# Side-chain preferences of a nanobody against a thioredoxin-dependent peroxiredoxin

The nanobody covered a surface of thioredoxin-dependent peroxiredoxin built mainly from strands and loops, where methionine and aromatic side chains lay among charged ones. All structures and effects described here were computed, and none was measured.

Target sequence: MANPVELVVGENAPDFEATVTDGNTIGLSEMLSSGDGVILYFYPRDNTSGCTVQACDFRDSFGRFNQSGWKVIGVSTDSAESHQKFTDKNDLPFELIVDEDASLHEAYGTWREKSMYGKTYMGTLRSTFVISPDGTLRWVRYKVSPKGHVEQLMSDLNVV

Starting nanobody: QVQLVESGGRLVQTGGSLRLSCAASGDISSSGFLGWFRQAPGKEREFVAAIRNFDGSTYYADSVAGRFTISRDNAKNTVALQMNSLKPEDTAIYYCAALFETDGGGFDVYWGQGTQVTVSS

Numbering is sequential along each chain and follows no antibody scheme. At the start, binder F33, F37, F47, A50, Y59, L99 and F107 gathered around target M116, Y117 and Y121, while CDR2 reached toward target T77 and W111. Every mutation was made in the nanobody, and each mutant was compared with its parent, the best design up to that point.

## F33L

After F33L, the binder was predicted to hold the target far more loosely. In CDR1, F33 had rested against target M116 and Y121, whereas leucine reached only M116. Binder Y59 also lost contact with target K119. Bridging the methionine and the tyrosine probably required the broad face of a ring.

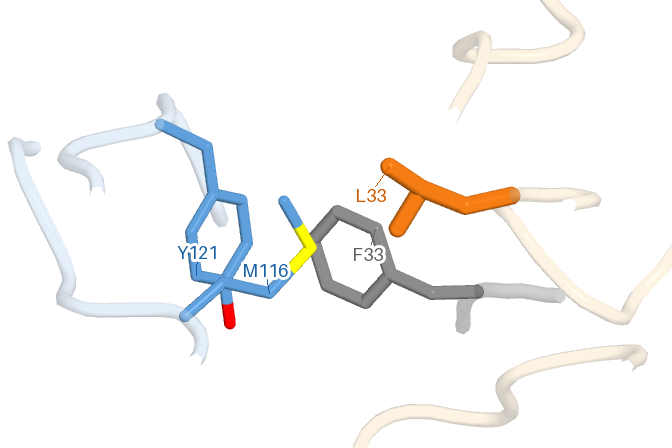
F33L beside target M116 and Y121, with the old side chain gray, the new one orange and target residues blue. Each close-up shows one of several predicted models, with close polar atoms joined by dashes; the discussion ignores those that don't recur across predictions.

## F54Y

The prediction for F54Y was enhanced binding, and it became the parent. F54, in CDR2, had lain against target T77, E100 and W111. Tyrosine kept the packing with T77 and W111 and formed a hydrogen bond to the E100 backbone. The added hydroxyl apparently found a polar partner while the ring stayed in place.

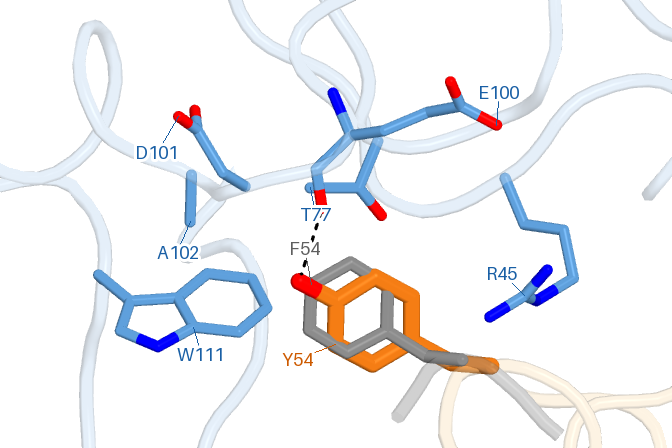
F54Y with target T77, E100, W111 and nearby residues.

## G32P, N53H, Y54D and Y59N

Computed binding was judged much worse for this mutant. Binder D54 formed a salt bridge with target R45 but gave up all the contacts of the tyrosine. N59 retained target M116 and K119 without Y121, which binder R52 also lost. In CDR1, P32 touched target R45, while H53 in CDR2 had no stable partner. Removing two rings plausibly outweighed the new salt bridge, although no mutation was isolated.

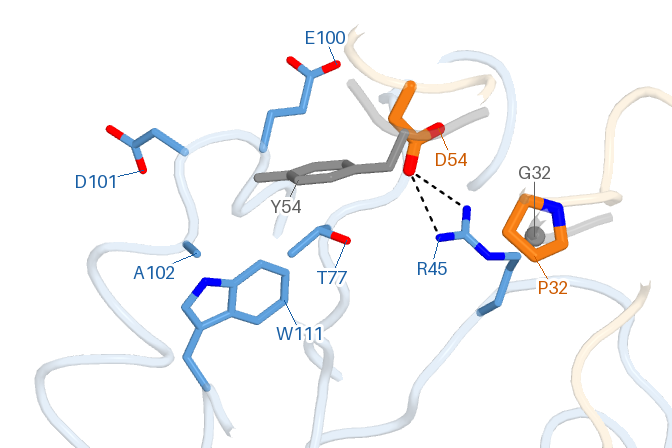
Y54D and G32P with target R45, T77, E100 and W111.

## R52Y

R52Y was predicted to benefit binding and was carried forward. Like the arginine, this CDR2 tyrosine lay against target Y121 and hydrogen-bonded to the M122 backbone, and binder Y54 now also packed against target E100. In the starting model, R52 had been close to the like charge of target R45. A neutral ring may have preserved the useful contacts without that repulsion.

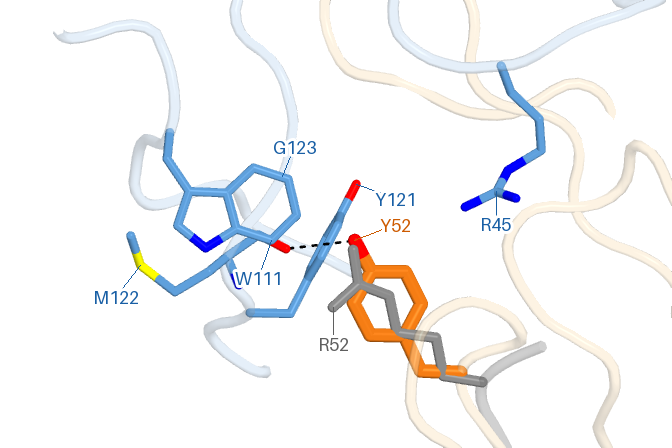
R52Y with target R45, Y121 and M122.

## Y59D

The Y59D mutant showed greatly reduced binding in the prediction. Y59, in CDR2, had spanned target M116, K119 and Y121. The mutant could not be placed reliably on the target, so its contacts were unknown. A short, charged side chain was presumably a poor cover for these largely nonpolar surfaces.

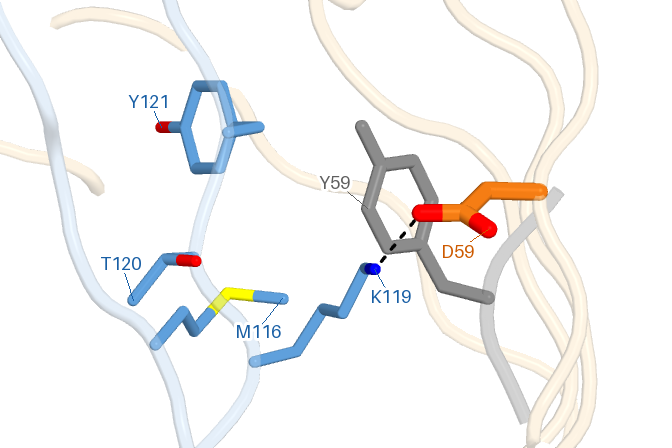
Y59D with target M116, K119 and Y121.

## Y59E

With Y59E, the modelled association seemed to deteriorate sharply, again without a trustworthy pose. Glutamate reaches farther than aspartate and might have paired with target K119, yet it fared similarly. Both results suggested that the packing of the ring mattered more here than a complementary charge.

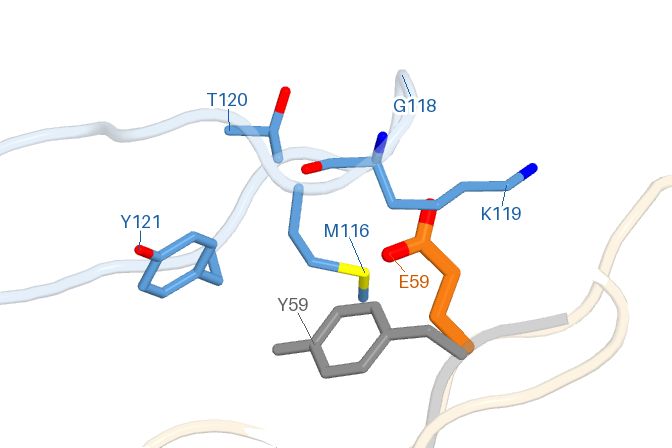
Y59E, laid onto the parent's pose, with target M116, K119 and Y121.

## Y52K

After Y52K, the binder was expected to grip the target much less tightly. Lysine kept the hydrogen bond to the target M122 backbone but lost the packing against Y121. Binder Y54 also left target W111, gaining a bond to the T77 backbone. The M122 bond was evidently insufficient alone, and the returning positive charge may have added to the cost.

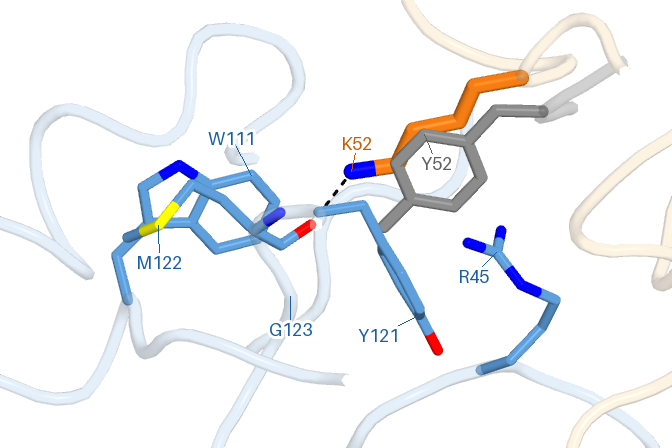
Y52K with target R45, W111, Y121 and M122.

## S30H, S31T, F33V and A50L

These mutations together were predicted to reduce binding severely, and no dependable pose emerged. In the parent, binder S30 had contacted target D46 and N47, S31 had grazed R45, and F33 and A50 had both met M116. Losing the F33 ring was a likely contributor, given F33L, but crowding by leucine at CDR2 position 50 or the other changes could not be excluded.

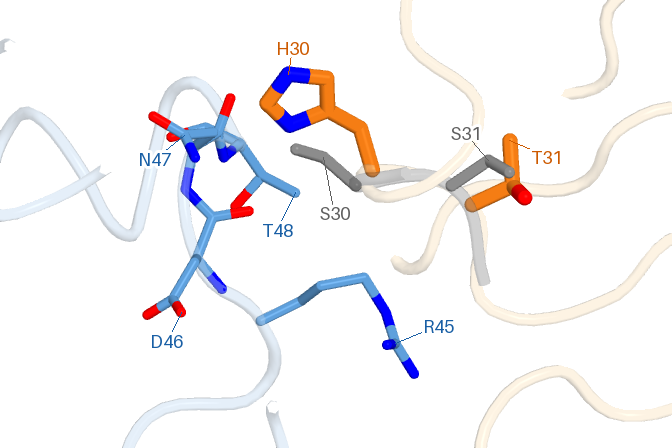
S30H and S31T with target R45, D46, N47 and T48.

## S29L, G32Y, Y52H and F107L

This mutant's predicted binding was judged far poorer than the parent's. Binder Y32 gained packing against target P44, R45 and Y121, while L29 found no lasting contact. H52 lost target Y121 and M122, and L107 in CDR3 kept M116 but lost Y121. Binder Y54 shifted from target T77 and E100 toward R45 and S82. The new contacts, including a salt bridge from binder E101 to target R126, apparently could not offset these combined losses.

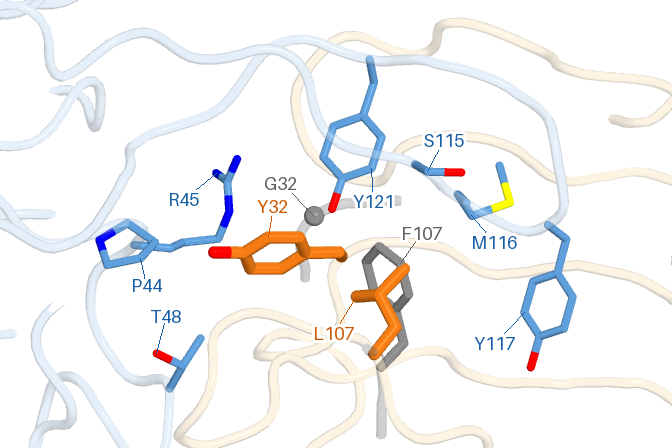
F107L and G32Y with target P44, R45, M116 and Y121.

## S29D, S30G, S31E and G32S

For modelled binding, this set of CDR1 mutations was beneficial, and all four passed into the new parent. S31 had only brushed target R45, but E31 packed against target P44, W111, G123 and T124 and hydrogen-bonded to T77 and to both the side chain and backbone of T124. Binder D29 engaged target R45 through a salt bridge and a backbone hydrogen bond, and binder D27 and F100 also gained contacts with that arginine.

G30 surrendered the contacts with target D46 and N47, and S32 remained marginal. Elsewhere, binder A50 lost target M116, and binder Y59 and E101 lost Y121. Glutamate's long side chain seemed well suited to reaching the threonine hydroxyls, but the gain could be assigned only to the set.

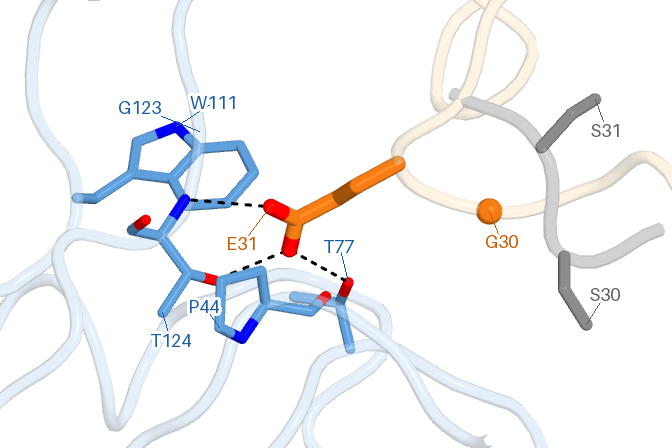
S31E and S30G, with the old binder laid onto the new pose, beside target P44, T77, W111, G123 and T124.

## F33H, Y52M, L99Y and E101Y

This mutant showed a large drop in predicted binding, and its placement was uncertain. It altered F33 and Y52, both neighbours of target Y121, together with two CDR3 residues: L99, which had lain against target M116 and Y117, and E101, which had formed a salt bridge with target K114. With so many contacts at stake, no single cause could be identified.

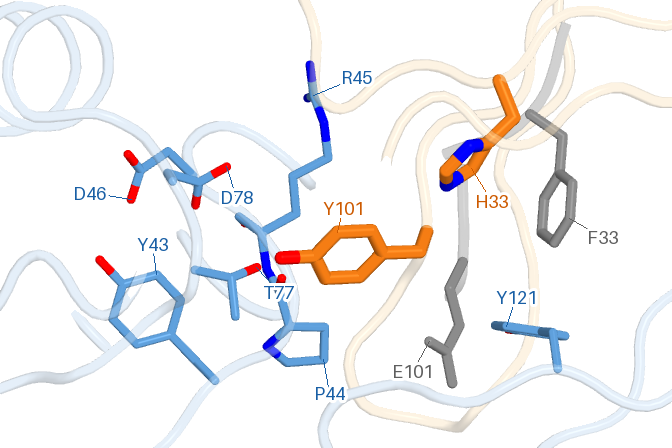
E101Y and F33H, laid onto the parent's pose, with target P44, R45 and Y121 among the residues drawn.

## Y52L

With Y52L, the computed association seemed to weaken markedly. Leucine scarcely reached target Y121 and lost both the packing and the hydrogen bond with M122. Binder E31 also lost target W111, although Y59 regained Y121. Since leucine is uncharged, avoiding a positive charge could not be the whole advantage of tyrosine, whose reach and flat shape probably mattered too.

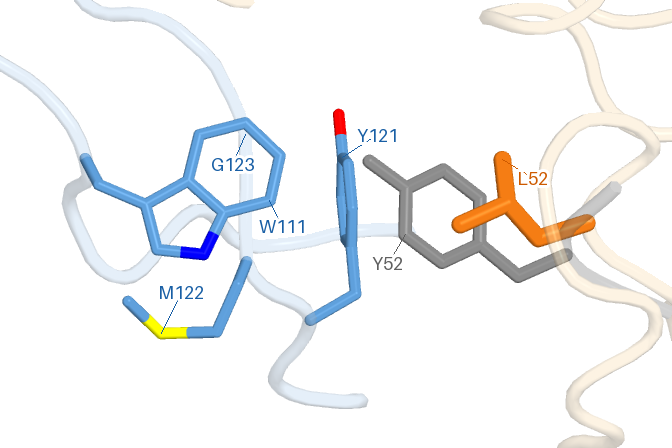
Y52L with target W111, Y121, M122 and G123.

## S32F

After S32F, the binder was predicted to hold the target more loosely. Like serine, phenylalanine made only glancing contact with target R45, so its bulk added no real packing. The salt bridge to R45 passed from binder D29 to D27. These small changes did not clearly explain the loss.

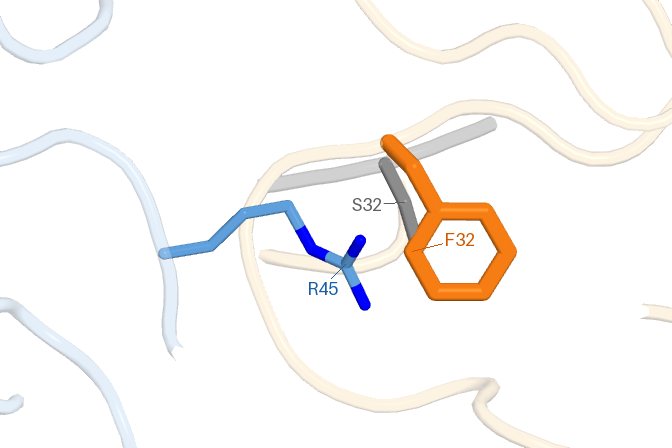
S32F with target R45.

## E31T, S32Y, Y52R and D108Y

The computed verdict on this combination was much weaker binding. Binder T31 lost the whole network of E31, and R52 kept only the bond to the target M122 backbone. Y32 packed against target R45 and Y121, while Y108 in CDR3 found no steady partner. Binder D27 and D29 lost interactions with R45, and Y54 lost its bond to target E100. Added packing by binder A50, Y54 and Y59 apparently did not compensate. The result was consistent with important roles for E31 and Y52 but isolated neither.

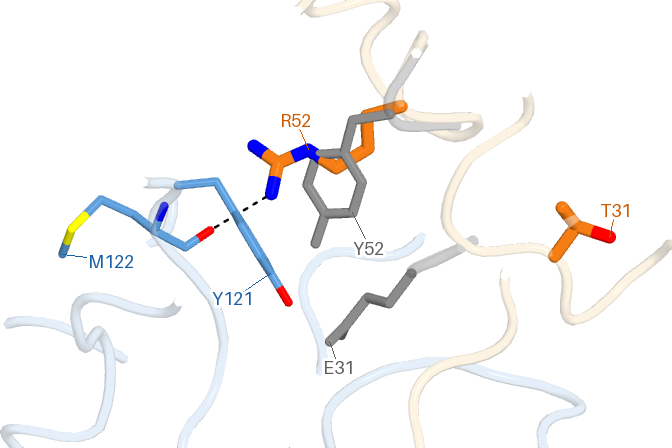
E31T and Y52R, with the old binder laid onto the new pose, beside target Y121 and M122.

## D29S

Predicted binding was judged equivalent for D29S, and the parent was retained. Serine kept the backbone hydrogen bond to target R45, while binder D27 took over the salt bridge. The charge at position 29 thus seemed dispensable, perhaps because another acid was nearby. The same handover had occurred with S32F, making it an unlikely explanation for that loss.

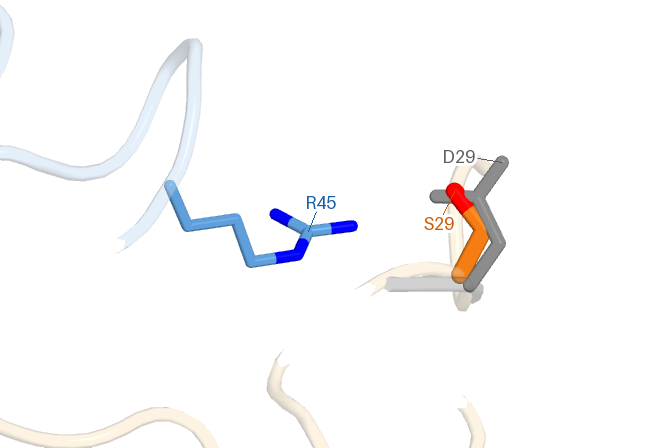
D29S with target R45.

## The resulting design

The best design carried S29D, S30G, S31E, G32S, R52Y and F54Y. It was predicted to bind far better than the starting nanobody, and its interface was modelled with confidence.

Final sequence: QVQLVESGGRLVQTGGSLRLSCAASGDIDGESFLGWFRQAPGKEREFVAAIYNYDGSTYYADSVAGRFTISRDNAKNTVALQMNSLKPEDTAIYYCAALFETDGGGFDVYWGQGTQVTVSS

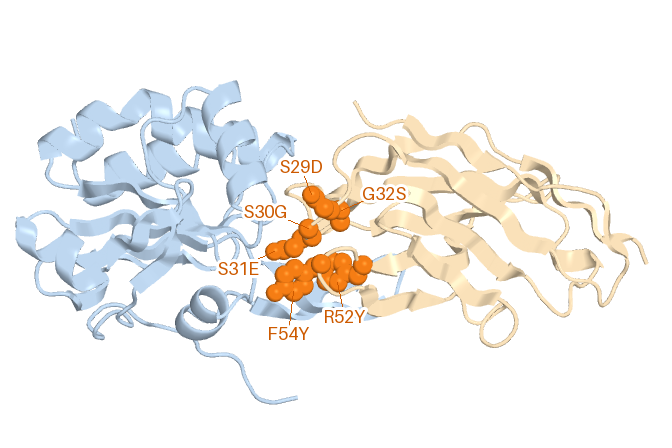
The whole final complex, with the target pale blue, the binder pale orange and the side chains that differ from the start as orange spheres.

## What the predictions favored

The predictions favored aromatic side chains around target M116 and Y121. Single mutations supported phenylalanine at binder position 33 and tyrosine at 52 and 59. Binder F37, F47, L99 and F107 completed the nonpolar cover over target M116 and Y117 but were not tested individually. At binder position 54, tyrosine was preferred to phenylalanine, probably because it added a backbone hydrogen bond to ring packing.

Around this core, the favored CDR1 placed E31 against target T77 and T124 and an acid near target R45, although E31 was never changed alone and D29 was replaceable. Binder D62 and E101 paired with target K119 and K114.

The predictions argued against leucine at binder position 33, lysine or leucine at 52, acids at 59 and phenylalanine at 32. No mutant that removed an interface ring improved, even when it gained a salt bridge.